# Mutating a minibinder against dephospho-CoA kinase

A phenylalanine on one helix of dephospho-CoA kinase from Bacteroidales marked the modelled binding site, where side chains from the first and second helices of a 64-residue minibinder gathered around its ring. Nothing was measured in a laboratory: all structures and outcomes below were computed.

Target sequence: MKTLLVTGPIGGGKSSVCRHMQSRGIPVYDCDSRTKRLYATVPGLKERIEAALEIRWDEIGSVFSSPEKLSALEGIVYPLVVDDILRWKESCGDSPLAAIESAVALDKPQFDGLYDAVLLVTAPYALRLARNPKAGQRDRLQSHDLSKADYVIENDSSLEELKNKTERLICRLI

Starting binder: SNIMFPEVFKQYLEYFKENHKKLSESELKEFFSAVHSLGIAVEVFGSEEDKKLFKEFLEKLAQV

Here is the predicted structure of the unmutated complex.
Amino acid sequence: MKTLLVTGPIGGGKSSVCRHMQSRGIPVYDCDSRTKRLYATVPGLKERIEAALEIRWDEIGSVFSSPEKLSALEGIVYPLVVDDILRWKESCGDSPLAAIESAVALDKPQFDGLYDAVLLVTAPYALRLARNPKAGQRDRLQSHDLSKADYVIENDSSLEELKNKTERLICRLI
Amino acid sequence: SNIMFPEVFKQYLEYFKENHKKLSESELKEFFSAVHSLGIAVEVFGSEEDKKLFKEFLEKLAQV
């Protein structure tokens, strides 16, 4: 099974690309939704975080003011996400292609063994900003991500054209 | 110490305003990764007000 990391800026269209892949029966792991689910469902995770970071749970905001505490939080959470990805891969059966959707996994060494290729989904800055006001300064990182991408889909037109570009890529990879 | 989510948003915005031109690509990636992790925590553990303020924080961050 070939596993594709689907990445790109907020408002770039990676979720639309992943929805089209899903409509073709391609398994998609949504890192954001799965991480939220892990926080909500893993027994004892809250208590483990409190103990390891020496905080009460109502102090969770303080973790983000401390690089050391944030690193410790990620040291607990990222291994759980990696294990969840591995279980998800086992559930994919004989699928020839699967996708991991993540804005951040490309930059996290813990994920390096989990995908075979990188798809970068991009859009012109003005379109990304109109679709999502959060798209701003992160566009300056786009040139770095381009150097790591095996495939690029430019989301510079309609949703229908984005689906067509995605379909053409799927046909190349299956 | 007990730092509420809105104070974290203010700290991140002030840090980015002061430093964004000086940060390396690696440091920028680390900052936005931290913003992403913060957003997940706000969605899971934050109040409705915290979620609203996070959205406003991201809009302000985009204007820098």

The binder's helix 2 spanned the site, running from target Leu141 and His144, past target Asp107, Glu74 and the phenylalanine, Phe64, to target Lys36, Tyr39 and Trp57. Each round mutated the best design so far, called the incumbent, and was compared with it.

## Around target Phe64 and along helix 1

In round 1, the Leu38→Trp variant was predicted to associate with the target far less readily than the starting design. Both side chains lay against target Phe64 from helix 2, but with tryptophan, binder Val8 left that ring, and the hydrogen bonds from binder Gln11 to target Ser65 and binder Ser37 to target Glu74 disappeared. The indole was probably too bulky to let its neighbours settle.

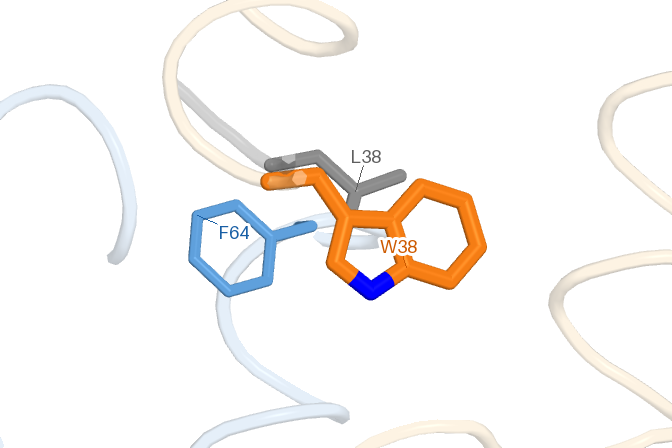
Leu38→Trp beside target Phe64, with the old side chain in gray, the new one in orange and the target in blue. Only one of the repeated predictions is pictured each time, with dashes for its possible hydrogen bonds; only those that persist from model to model count as bonds in the text.

With Ala41→Val in round 2, the binder's modelled hold tightened, and this variant became the incumbent. Alanine, in helix 2, had touched only target Phe64, whereas valine also reached target Tyr39. Nearby, binder Val44 gained contact with target Ala40, and binder Phe45 with target Lys46. A small branched side chain plausibly filled spare hydrophobic space between the aromatic rings.

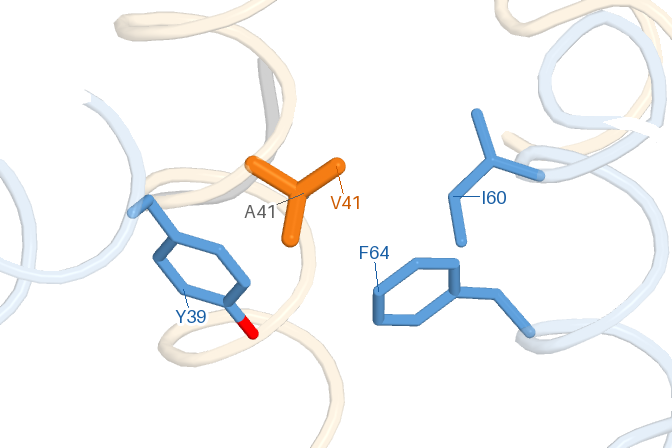
Ala41→Val with target Tyr39, Ile60 and Phe64.

Lys22→Arg, in round 3, was predicted to preserve affinity and was not kept. Neither side chain made a lasting contact with the target from this helix 1 position, and the charge was unchanged.

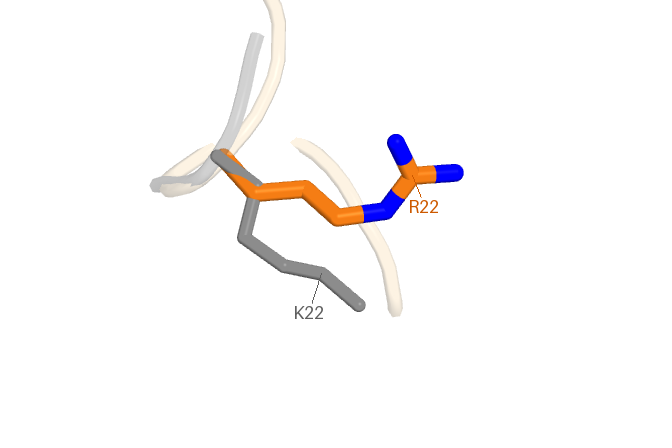
Lys22→Arg, with no target residue near enough to be drawn.

## The ends and middle of helix 2

Round 4 combined Gln11→Glu, Glu25→Tyr and Glu43→Asp, giving a variant expected to bind about as readily as the incumbent. Glu11 kept the hydrogen bond from helix 1 to target Ser65. Early in helix 2, where glutamate had grazed target Leu141, Tyr25 rested against it and hydrogen-bonded to target His144. At the other end, Asp43 added a salt bridge to the existing contact with target Lys36. These additions brought no net gain, and the set was not adopted.

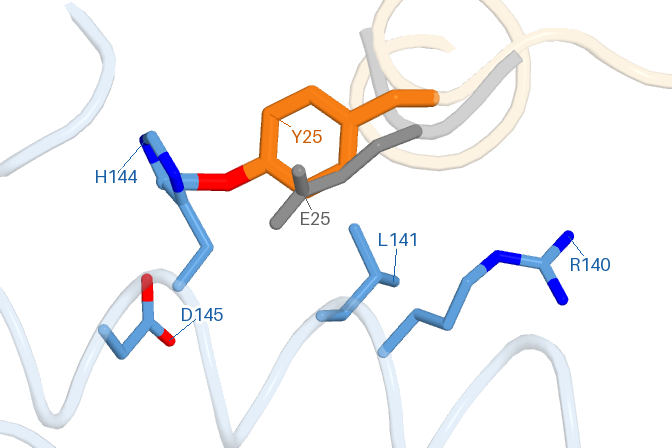
Glu25→Tyr with target Arg140, Leu141, His144 and Asp145.

Once Val44→Trp was introduced in round 5, the computed hold loosened greatly. Valine had nestled against target Lys36, Tyr39 and Ala40 late in helix 2. Tryptophan instead met target Leu73 and Tyr78, and the binder sat in a different pose, suggesting that the original niche could not accommodate so large a ring.

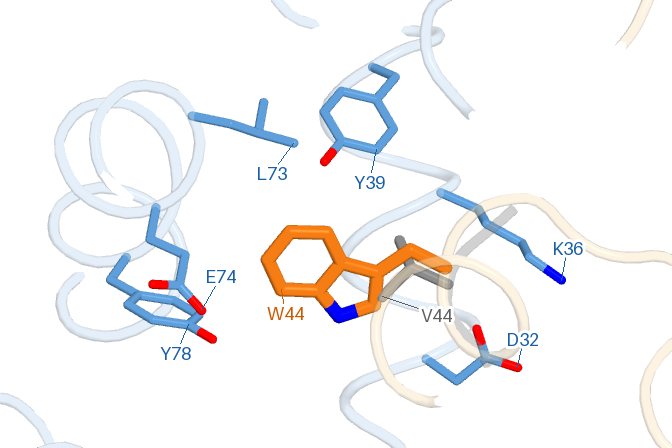
Val44→Trp with the binders superposed, showing target Lys36, Tyr39, Leu73 and Tyr78.

In round 6, Phe32→Thr, Phe45→Trp and Leu61→Asn were together predicted to reduce affinity sharply. Threonine gave up the contacts that Phe32 had made from helix 2 with target Gln137, Arg138 and Leu141. Trp45 retained target Tyr39, Lys46 and Trp57 and added Ile49, while Asn61 in helix 3 lost a marginal contact with target Gln137. The pose shifted. Loss of nonpolar surface at position 32 was a plausible cause, but the mutations were not separated.

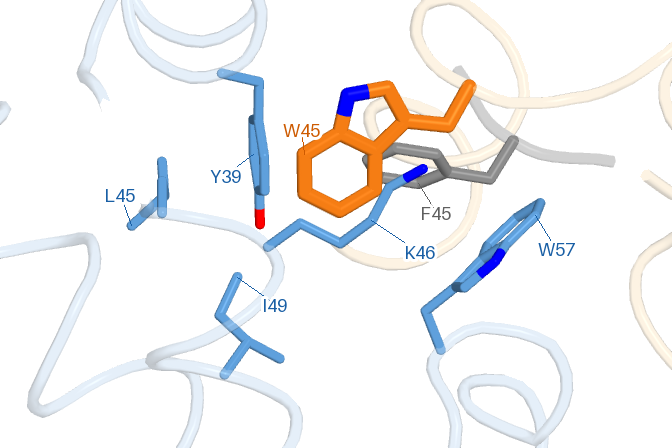
Phe45→Trp among target Tyr39, Leu45, Lys46, Ile49 and Trp57.

The round 7 variant, carrying Asn2→Tyr, His36→Leu and Lys55→Arg, was modelled as binding about as well as the incumbent, which stayed. Tyr2, in the N-terminal loop, leaned on target Asp58 and Glu59, where asparagine had only brushed Asp58. Leu36, midway along helix 2, kept target Val104 but could not replace histidine's hydrogen bond to target Asp32. Arg55 in helix 3 lost a faint contact with target Lys134. Gains and losses may have cancelled, or each may have been small.

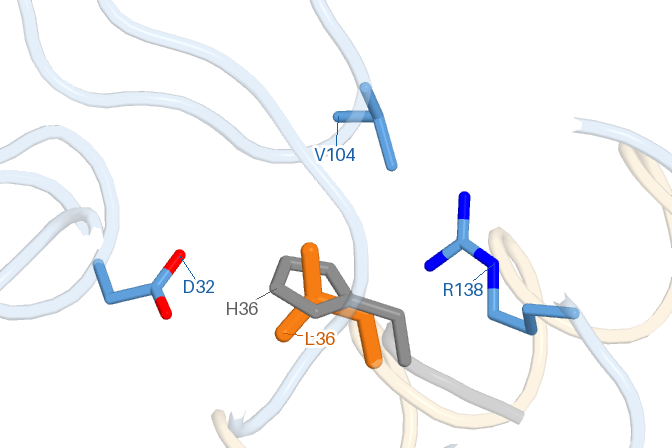
His36→Leu with target Asp32, Val104 and Arg138.

## The target's Trp57 loop and Leu141 helix

With Ile3→Leu, Glu25→Tyr and Glu43→Asp present in round 8, the predicted hold tightened, and all three joined Val41 in the new incumbent. Ile3, in the N-terminal loop, had touched target Ser62. Leu3 instead lay against target Trp57, Asp58 and Ile60, and its backbone hydrogen-bonded to that of target Gly61. Tyr25 again engaged target Leu141 and His144, and Asp43 again paired with target Lys36.

Because round 4 shared the latter two mutations without improving, anchoring of the loop by leucine was a reasonable explanation. However, Leu3 was never tested alone, and Glu11 could have masked a benefit in that earlier round.

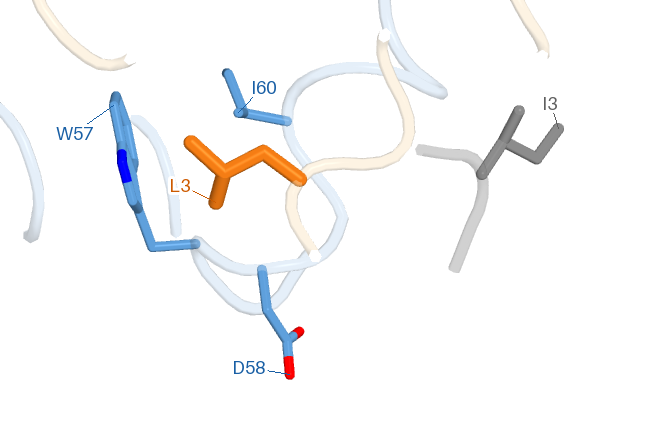
Ile3→Leu with the binders superposed, showing target Trp57, Asp58 and Ile60.

Phe16→Glu, Tyr25→Glu and Val64→Ile, in round 9, were predicted to lower affinity greatly. Glu25 exchanged tyrosine's contacts with target Leu141 and His144 for a hydrogen bond to target Ser143. Position 16 in helix 1 had no stable target contact before or after, and the C-terminal residue remained marginal. The pose shifted, and binder Gln11 lost target Ser65. Removing the tyrosine may have mattered, as may placing a charge where Phe16 could have supported the binder's own fold.

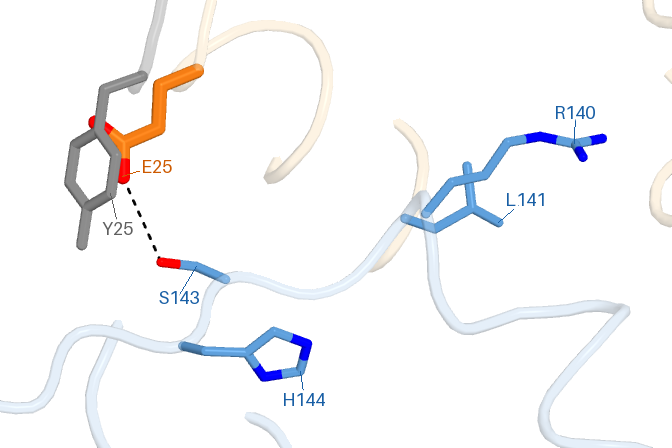
Tyr25→Glu with target Arg140, Leu141, Ser143 and His144.

In round 10, the Leu28→Tyr variant was expected to associate about as readily as the incumbent and was set aside. Leucine, in helix 2, had contacted target Gln137. Tyrosine extended to target Arg138 and Leu141 and hydrogen-bonded to the arginine, but binder Phe32 lost its contact with that leucine. The ring may have redistributed the packing more than it added to it.

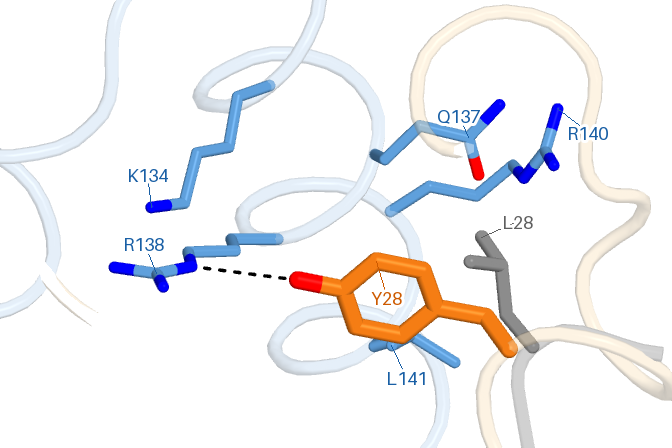
Leu28→Tyr with target Gln137, Arg138 and Leu141.

With Leu28→Phe, Lys29→Arg and Phe32→Leu in round 11, the modelled hold stayed about level, and the incumbent remained. Phe28 spread from target Gln137 onto Arg138 and Leu141. Arg29 kept lysine's salt bridge to target Asp107 and added another to Asp145, while Leu32 only skimmed target Leu141. This stretch of helix 2 appeared to tolerate a combination that preserved its positive charge and hydrophobic character.

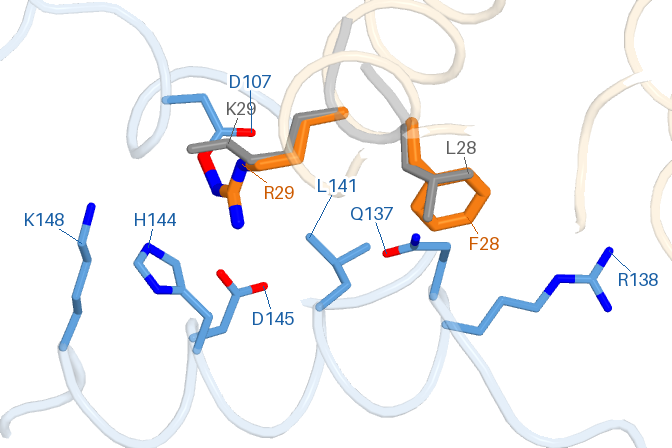
Lys29→Arg and Leu28→Phe with target Asp107, Gln137, Arg138, Leu141 and Asp145.

## Around target Glu74 and Asp107

Round 12 introduced Phe16→Glu, Ser33→Arg and Phe45→Ile, which were predicted to weaken binding severely. Glu16 now formed a salt bridge with target Arg140. Arg33, in helix 2, traded serine's hydrogen bond to target Lys108 for a salt bridge with target Glu74. Ile45 kept target Lys46 and Trp57 but exchanged Tyr39 for Leu45. The binder shifted, losing the hydrogen bonds from its Gln11 and Tyr12 to target Ser65 and the Phe64 backbone. The new charge pairs apparently could not compensate for the disturbed seating.

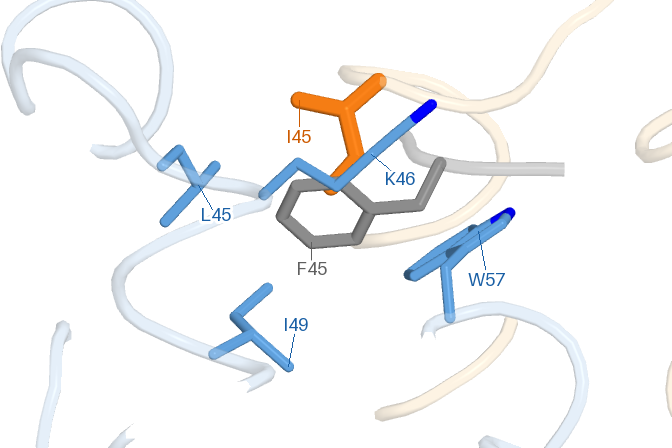
Phe45→Ile with the binders superposed, showing target Leu45, Lys46, Ile49 and Trp57.

The round 13 variant, with Phe5→Tyr, Phe16→Leu and Lys29→Tyr, was computed to associate less readily than the incumbent. In helix 1, Phe5 had rested on target Ile60 and Gly61, whereas Tyr5 scarcely reached Ile60; Leu16 gained target Gln137. Tyr29 replaced the salt bridge to target Asp107 with hydrogen bonds to the target backbone at Val104 and Asp107. Binder Leu3 also came away from the target's Trp57 loop. Either the lost charge pair or the loosened N-terminus could have contributed.

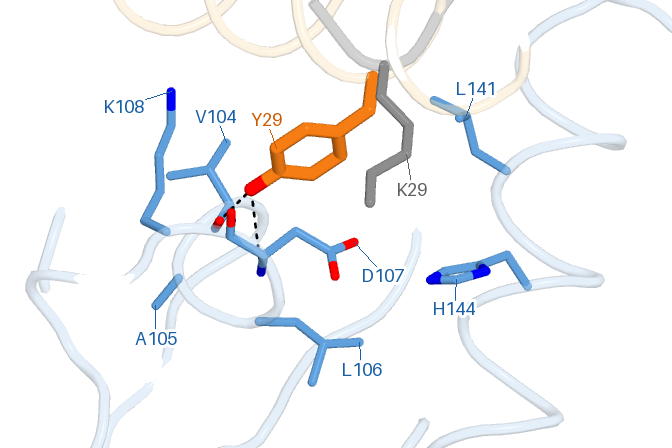
Lys29→Tyr with target Val104, Asp107, Lys108 and Leu141.

## Helix 3 and the polar contacts of helix 2

With Leu61→Ile in round 14, the predicted hold was essentially unchanged, and the mutation was dropped. Leucine had made no persistent target contact from helix 3. The variant showed a backbone hydrogen bond between position 61 and target Arg138, which seemed to add little.

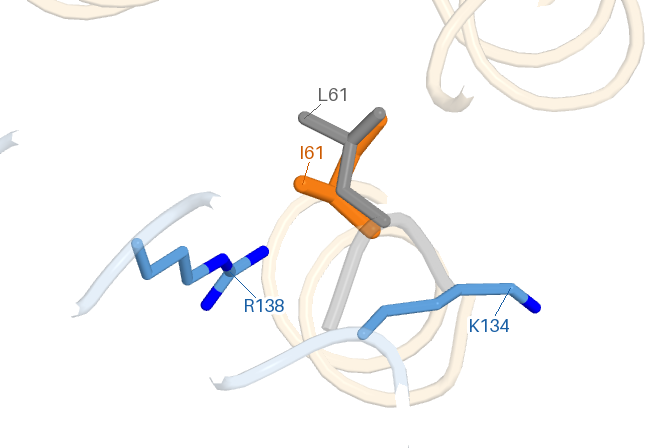
Leu61→Ile with target Lys134 and Arg138.

Ala62→Ser, in round 15, was predicted to preserve affinity and was not carried forward. This neighbouring position, previously clear of the target, also gained a backbone hydrogen bond with target Arg138. Both results suggested that the end of helix 3 was peripheral to the interface.

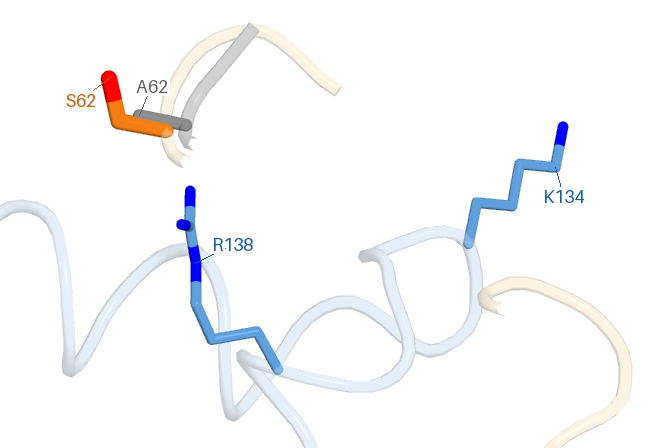
Ala62→Ser with target Lys134 and Arg138.

In round 16, the variant bearing Lys21→Glu, Asp43→Ser and Leu61→Trp was expected to bind less readily than the incumbent. Ser43 still touched target Lys36, but offered a hydrogen bond in place of the salt bridge. Glu21 in helix 1 stayed at the fringe near target Gln137, and Trp61 found no steady partner. Losing the charge pair may have hurt. Binder Leu3 also lost target Asp58, Ile60 and Gly61, a change that the mutated residues' own contacts did not explain.

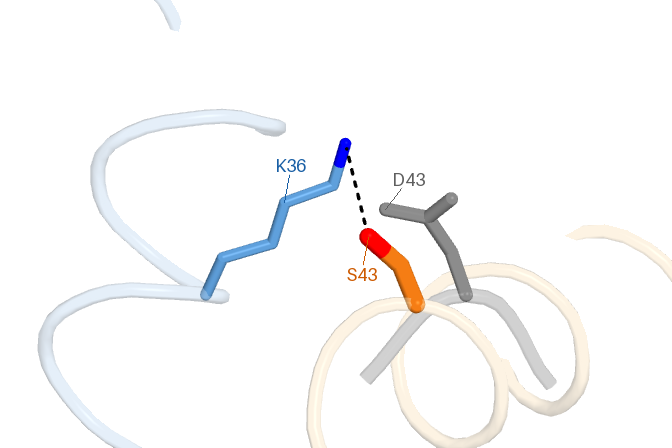
Asp43→Ser beside target Lys36.

With Gln11→Leu, Leu28→His and Ser37→Thr in round 17, the modelled hold remained about the same, and the set was not retained. Leu11 lost the hydrogen bond to target Ser65, and position 28 switched from target Gln137 to Leu141. Thr37, in helix 2, kept serine's hydrogen bond to target Glu74 and, with its extra methyl group, also met target Phe64 and Leu70. Binder Leu3 moved from the Trp57 loop to target Ser62. The added packing may have offset these losses.

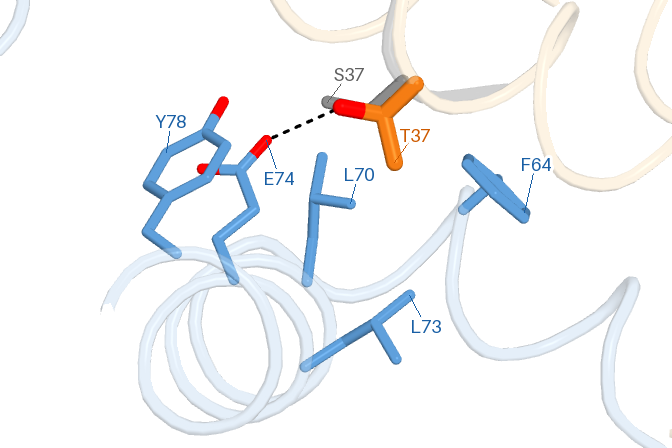
Ser37→Thr with target Phe64, Leu70 and Glu74.

## The whole interface

The best design was that of round 8, which carried Ile3→Leu, Glu25→Tyr, Ala41→Val and Glu43→Asp. It was predicted to bind far better than the starting design, and its interface was modelled with confidence.

Final binder: SNLMFPEVFKQYLEYFKENHKKLSYSELKEFFSAVHSLGIVVDVFGSEEDKKLFKEFLEKLAQV

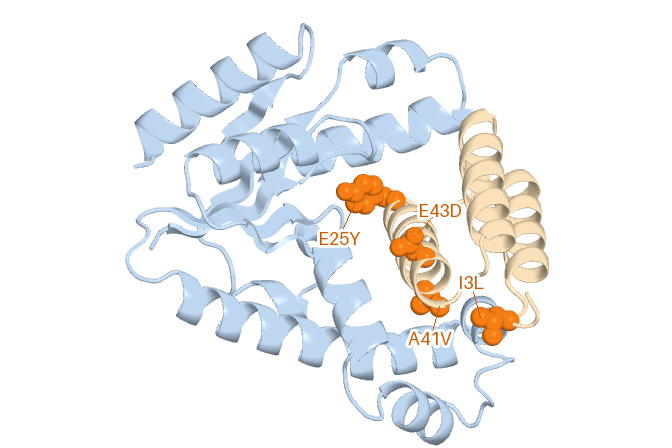
The final complex, with the target in pale blue, the binder in pale orange and side chains that differ from the start as orange spheres.

The predictions favored a closely fitted hydrophobic face against target Phe64 and Tyr39, built from binder Tyr12, Leu38, Ile40, Val41, Val44 and Phe45. Size appeared critical there: valine at 41 was the only gain shown by a single mutation, whereas tryptophan at 38 or 44 was strongly disfavored.

Around this core, the evidence came from combined mutations and was less certain. The favored binder had leucine at 3 and phenylalanine at 5 near target Ile60, tyrosine at 25 against target Leu141 and His144, and a sizeable hydrophobic residue at 32. It also placed a positive charge at 29 for target Asp107, aspartate at 43 for target Lys36, and small hydroxyl side chains at 33 and 37 for target Lys108 and Glu74.

Binder position 28 accepted several side chains, and modest changes at 22, 61 and 62 made little difference. The predictions argued against crowding the core, against the combinations containing glutamate at 16, and against gaining new contacts at the cost of shifting the binder's pose.